Engineer: How does a small protein grip a helical surface where greasy side chains lie among charged ones? The target is a hemerythrin-like metal-binding protein from Desulfovibrionaceae.

Target sequence: MEGKQTLWKQKYLLEIDEIDEQHKGFFDLCMKQALLCDRARKGEAISVRNIIKAIFALRNYAFYHFHTEEGLIVKYRYPGVYGHLRKHDLFLQKLMEFSEELEGYIAHQDTEASESFLDLADRISAYATTWWGEHIVEVDKQYAQHIRSCKGRPSGGECS

Starting minibinder: NVDKRFIEKYIKDYPPGSPEYRPLLARAFLNKYGDEESYIEAWEEIRKMSDEELEELVKKLFQ

Predicted complex (target, then binder):
Amino acid sequence: MEGKQTLWKQKYLLEIDEIDEQHKGFFDLCMKQALLCDRARKGEAISVRNIIKAIFALRNYAFYHFHTEEGLIVKYRYPGVYGHLRKHDLFLQKLMEFSEELEGYIAHQDTEASESFLDLADRISAYATTWWGEHIVEVDKQYAQHIRSCKGRPSGGECS
Amino acid sequence: NVDKRFIEKYIKDYPPGSPEYRPLLARAFLNKYGDEESYIEAWEEIRKMSDEELEELVKKLFQ
Repeated sequence: MEGKQTLWKQKYLLEIDEIDEQHKGFFDLCMKQALLCDRARKGEAISVRNIIKAIFALRNYAFYHFHTEEGLIVKYRYPGVYGHLRKHDLFLQKLMEFSEELEGYIAHQDTEASESFLDLADRISAYATTWWGEHIVEVDKQYAQHIRSCKGRPSGGECS
Repeated sequence: NVDKRFIEKYIKDYPPGSPEYRPLLARAFLNKYGDEESYIEAWEEIRKMSDEELEELVKKLFQ
């Protein structure tokens, strides 16, 4: 993986094991979708269904991960929790817009992936990859800092 | 905020017991709160609920 395209970067590490593992898992899903599209462009017979399943896996994982993360930052009384939630909502809103664009292709999901569908699928994985990378570095690190400061205190602080 | 009607659509795709089910229910319920204190309080409340209890609460919101 390191000698080829890898979407995970060391700078994304928050040192919160469950969150770091979920972030790595999300980038793995982004890579899986991108690789399916690349195989289809190289002439492999990849159905619309196979790529749709990969796209839905990204969406599903986002709901799962955001729930884990939001619960954690509430538990540790992170002061930026509501602002963090709003950023997650913006990502989910964009995925819903993409889902609307996919509806016509879903009706014909047993056909081979067309160039127009592959273009849409690539836009989705690129958007997800960029958004998550920037969100982790610019936003998630702030709550990670807060949680680390909580764990360094004697019990009984404002933290959970 | 994510429209709870979009969340309602996606809940139908995930049976109880799937890892996405509770997160979708929680998102639908939490989406009605518009400030930090209400959101935190609601989160702490739903944290104590079973999936079945949360489902009942969310069904009332979709009525």

Analyst: It has to cover the nonpolar patches while leaving charges a partner or access to water. Every structure and outcome here is predicted, and none is measured.

Engineer: All replacements are in the binder. What comes of arginine 27 to aspartate with tryptophan 43 to lysine?

Analyst: A large predicted loss. Originally, Arg27 forms salt bridges with target Glu70 and Asp89, while Trp43 covers target His67, Glu70, Gly71 and Val74. Aspartate probably repels those acids and lysine lacks the broad ring, but the variant cannot be placed reliably.

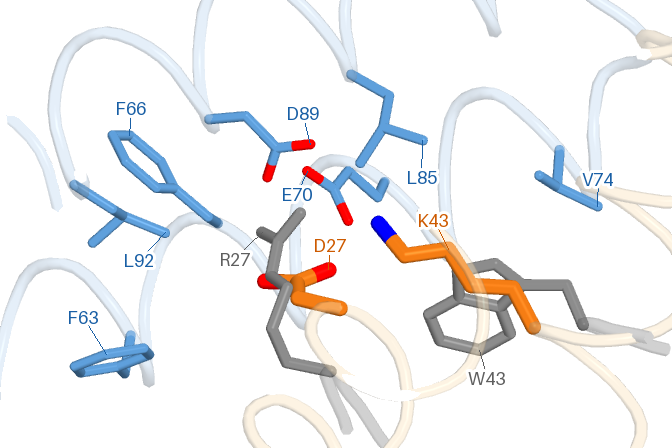
Arginine 27 to aspartate and tryptophan 43 to lysine, old side chains gray and new orange, with target residues including Glu70, Val74 and Asp89 in blue. Each close-up shows one of several predicted models, with close polar atoms joined by dashes; only those that persist from model to model count as bonds in the text.

Engineer: From the start again, lysine 9 to glutamate and arginine 22 to isoleucine?

Analyst: That gives a predicted loss, with no dependable docking. Lys9, in the first helix, pairs with target Glu103, whereas Arg22 only grazes target His67, so charge reversal seems the likelier cause.

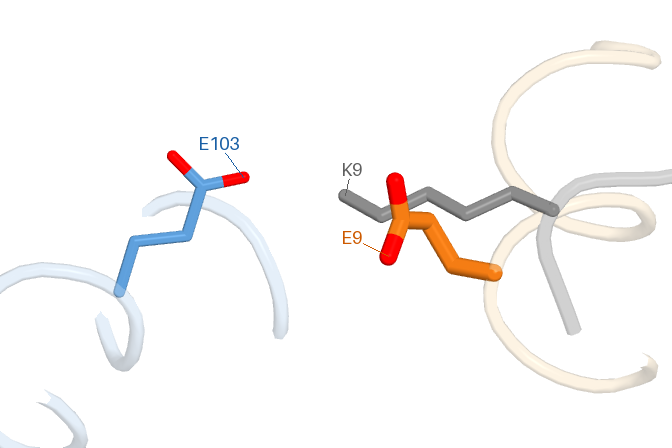
Lysine 9 to glutamate beside target Glu103.

Engineer: What about tyrosine 14 to phenylalanine with aspartate 35 to asparagine?

Analyst: A predicted gain, making this the running best. Loop residue 14 gives up its hydrogen bond to target Asn60 but now rests against both Asn60 and Phe63. Shedding the hydroxyl may favor ring-to-ring contact. Residue 35 stays peripheral, though its contribution cannot be separated.

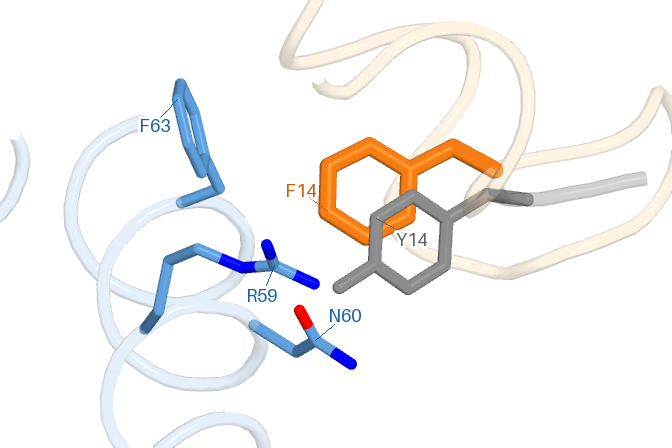
Tyrosine 14 to phenylalanine near target Arg59, Asn60 and Phe63.

Engineer: On that design, valine 2 to isoleucine and tyrosine 10 to asparagine?

Analyst: This step brings a predicted gain, and both carry forward. Residue 2 shifts from target Leu92 to Asp89. Tyr10 leans on target Arg59 and hydrogen-bonds to Ser99; Asn10 meets target Phe63 instead. The smaller side chain may make room for binder Asp13 and Phe14, which now press against Arg59.

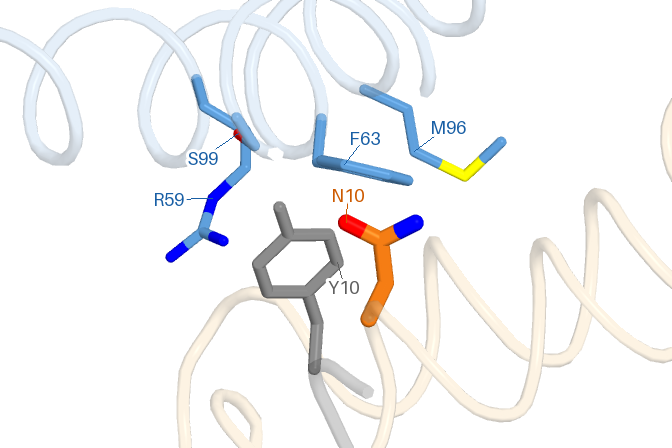
Tyrosine 10 to asparagine amid target Arg59, Phe63, Met96 and Ser99.

Engineer: And phenylalanine 14 to tyrosine with asparagine 35 to aspartate?

Analyst: The reversal is a large predicted loss. Tyr14 regains its hydrogen bond to target Asn60, but both it and Asn10 leave target Phe63, suggesting that covering this ring matters more.

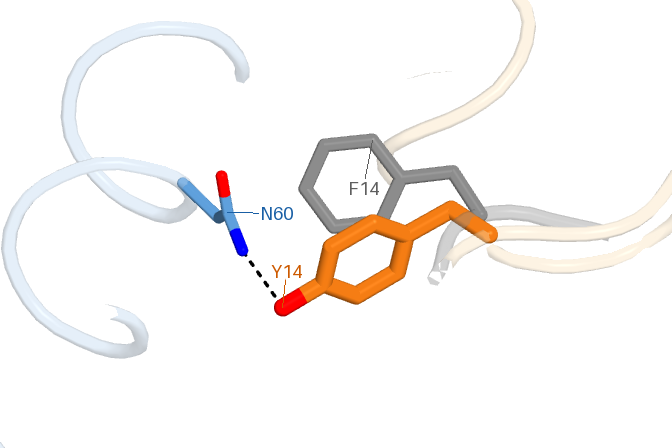
Phenylalanine 14 to tyrosine beside target Asn60.

Engineer: Isoleucine 2 to methionine, together with leucine 30 to asparagine?

Analyst: The predicted loss is large. Met2 keeps the contact with target Asp89, but Asn30 abandons target Leu85, and binder Asn31 loses its hydrogen bond to Asp89. A polar amide is probably a poor neighbor for that leucine.

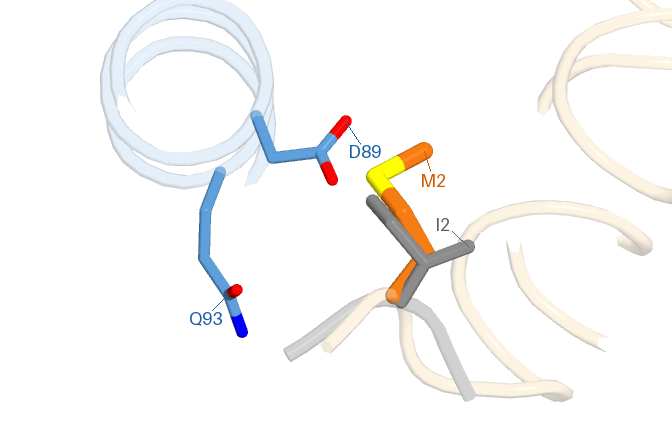
Isoleucine 2 to methionine near target Asp89 and Gln93.

Engineer: How do proline 23 to phenylalanine and tyrosine 39 to valine fare?

Analyst: They yield a large predicted gain and a new running best. In the second helix, Pro23 touches only target His67, while Phe23 also reaches Phe63, Phe66 and Leu92. In the third, Val39 keeps target Tyr82 but gives up Val74, Val81 and Leu85. Burying the new ring plausibly drives the gain, although neither replacement appears alone.

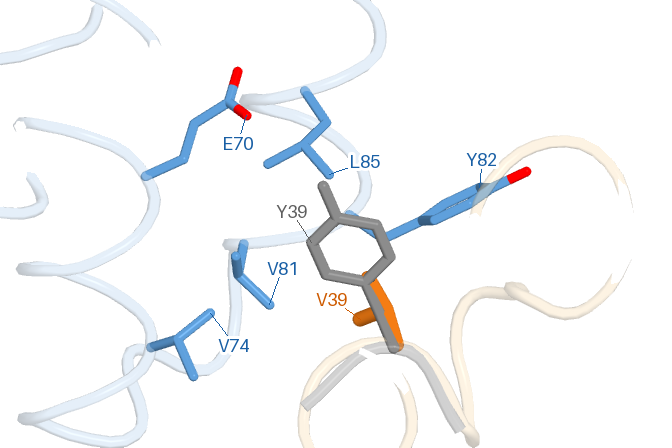
Tyrosine 39 to valine with target Val74, Val81, Tyr82 and Leu85.

Engineer: Next, leucine 30 to methionine and glycine 34 to glutamine?

Analyst: A predicted loss. Met30 makes fuller contact with target Leu85, and Gln34, like glycine, merely brushes target Tyr82. Binder Arg22 and Glu44 lose contacts elsewhere, but nothing clearly explains the result.

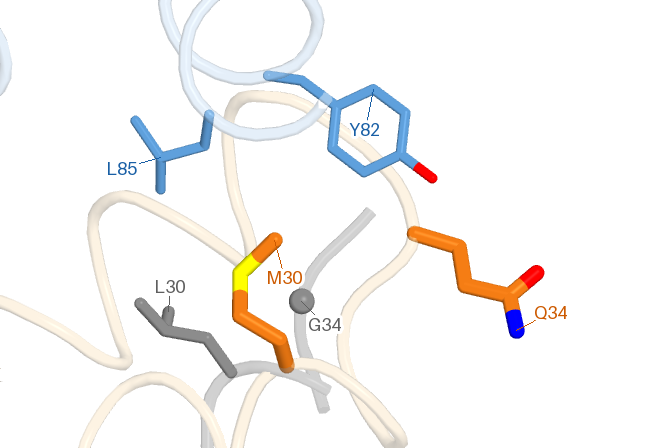
Leucine 30 to methionine and glycine 34 to glutamine near target Tyr82 and Leu85.

Engineer: What about glutamate 20 to leucine with arginine 27 to tyrosine?

Analyst: That step is a large predicted loss, and the binder's placement becomes uncertain. Neutral tyrosine cannot reproduce the salt bridges to target Glu70 and Asp89. Disturbing Glu20, which lies against target Phe63 and Tyr64, may also contribute.

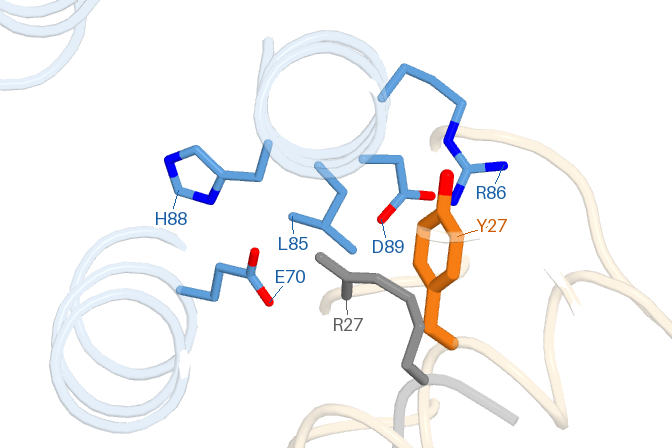
Arginine 27 to tyrosine with target Glu70, Leu85 and Asp89.

Engineer: Phenylalanine 14 to asparagine, plus asparagine 35 to leucine?

Analyst: The pair produces a predicted loss. Asn14 hydrogen-bonds to target Asn60 but leaves Phe63, and binder Asp13 loses its salt bridge with target Arg59. Leu35 finds no lasting partner. The missing ring may be the main cost.

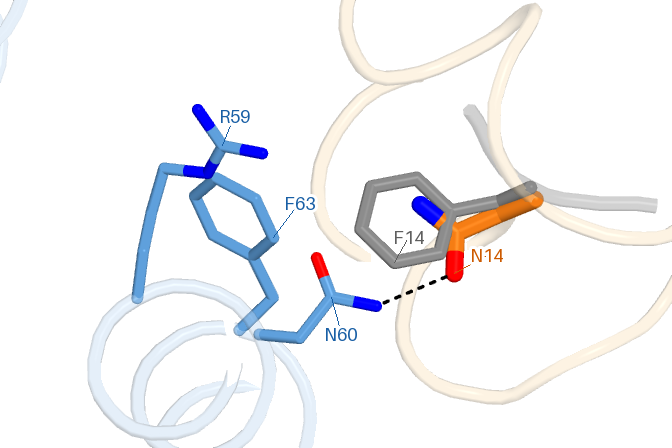
Phenylalanine 14 to asparagine near target Arg59, Asn60 and Phe63.

Engineer: And phenylalanine 14 to tyrosine with arginine 47 to tryptophan?

Analyst: Essentially no predicted change, so the running best stays. This time Tyr14 keeps target Phe63 while hydrogen-bonding to Arg59 and Asn60, so tyrosine may be tolerable when the ring contact survives. Trp47 could also compensate, reaching target His67 where arginine hardly engages the surface.

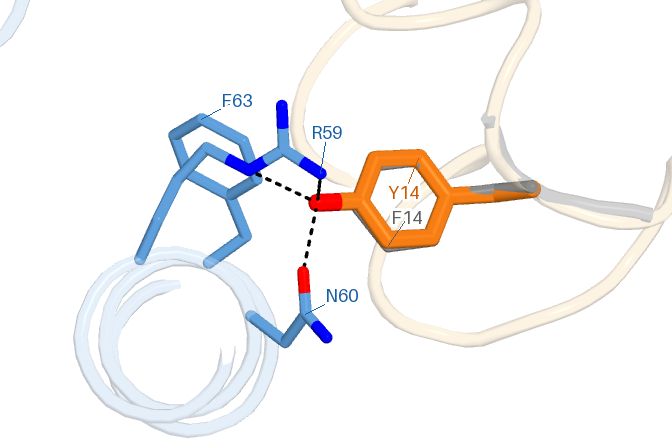
Phenylalanine 14 to tyrosine near target Arg59, Asn60 and Phe63.

Engineer: What follows from valine 39 to lysine and isoleucine 40 to asparagine?

Analyst: A large predicted loss. Lys39 still meets target Tyr82, but Asn40 loses isoleucine's packing against target Arg77 and Val81, and binder Trp43 slips off target Gly71. This face of the third helix seems to need nonpolar side chains.

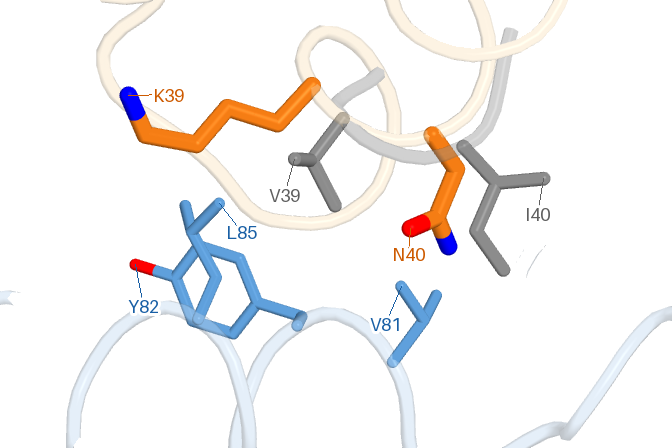
Valine 39 to lysine and isoleucine 40 to asparagine by target Val81, Tyr82 and Leu85.

Engineer: Phenylalanine 14 to isoleucine with arginine 27 to glutamate?

Analyst: Here too the predicted loss is large, and no trustworthy arrangement emerges. Glu27 would face target Glu70 and Asp89, presumably repelling them, while Ile14 removes the ring beside target Phe63.

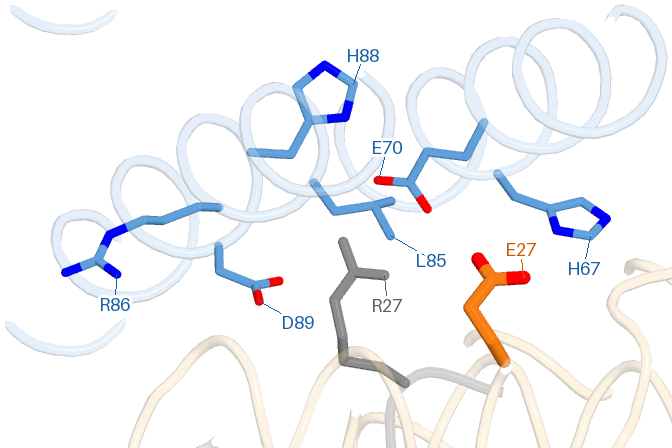
Arginine 27 to glutamate with target Glu70, Arg86 and Asp89.

Engineer: How about glutamate 20 to glutamine and glutamate 41 to glutamine?

Analyst: The prediction is about level, and neither is kept. Gln20 stays against target Phe63 and hydrogen-bonds to the backbone of Asn60. Gln41 loses the salt bridge with target Arg77, which seems either minor or offset.

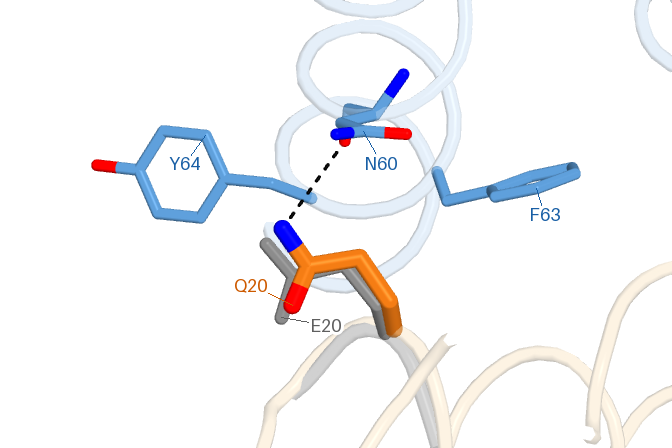
Glutamate 20 to glutamine near target Asn60, Phe63 and Tyr64.

Engineer: And phenylalanine 14 to threonine with arginine 27 to tryptophan?

Analyst: They bring a large predicted loss. Trp27 hydrogen-bonds to target Asp89 and touches Leu92, apparently a poor exchange for arginine's salt bridges. Thr14 also lets go of target Asn60 and Phe63, so either could be responsible.

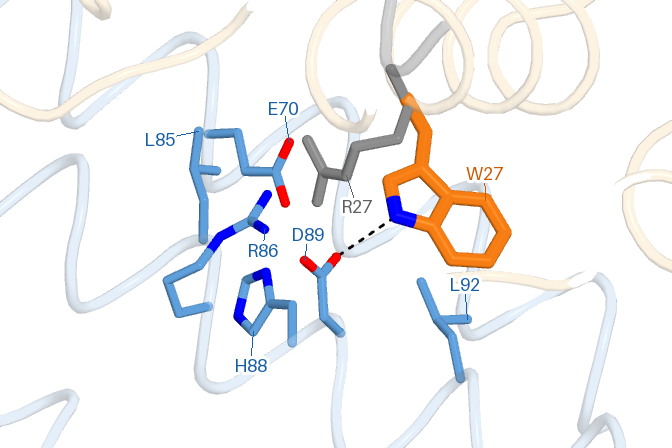
Arginine 27 to tryptophan with target Glu70, Asp89 and Leu92.

Engineer: Glycine 34 to valine with glutamate 41 to histidine?

Analyst: A predicted loss. His41 drops the salt bridge with target Arg77, though Gln41 does so without a net penalty. Val34 still only skims target Tyr82. Both steps replacing Gly34 lose, so the loop may need glycine's backbone freedom.

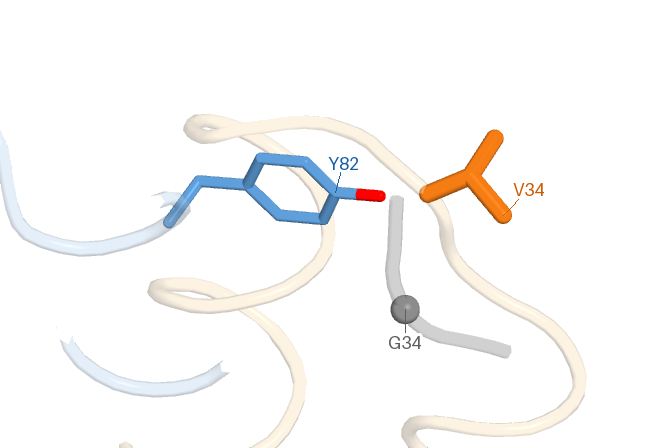
Glycine 34 to valine beside target Tyr82.

Engineer: Which design comes out best overall?

Analyst: The one carrying Ile2, Asn10, Phe14, Phe23, Asn35 and Val39, a large predicted gain over the start, with a confidently modelled interface.

Its sequence: NIDKRFIEKNIKDFPPGSPEYRFLLARAFLNKYGNEESVIEAWEEIRKMSDEELEELVKKLFQ

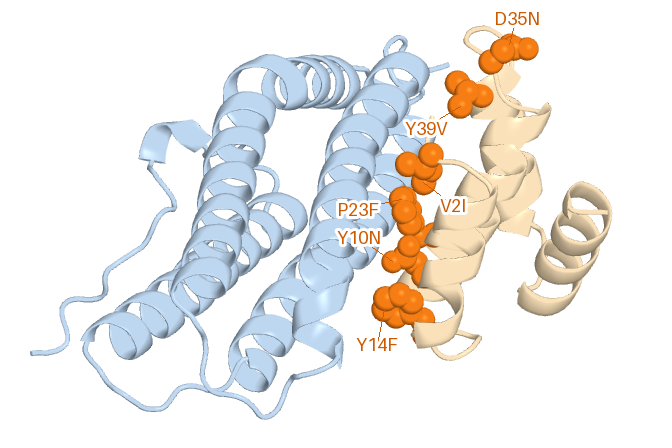
The whole final complex, target pale blue and binder pale orange, with side chains that differ from the start as orange spheres.

Engineer: So what does this target want from a binder?

Analyst: Since replacements come in pairs, individual roles are inferred. The predictions favor aromatic rings at binder positions 14 and 23 around target Phe63, and arginine at 27 bridging target Glu70 and Asp89. They also favor keeping Lys9 opposite target Glu103, Leu30 near target Leu85, and nonpolar Val39, Ile40 and Trp43 over target Tyr82, Val81 and Val74. They disfavor acids facing the target's acids, neutral rings at 27, small polar residues at 14, polar replacements on those nonpolar faces, and added bulk at Gly34.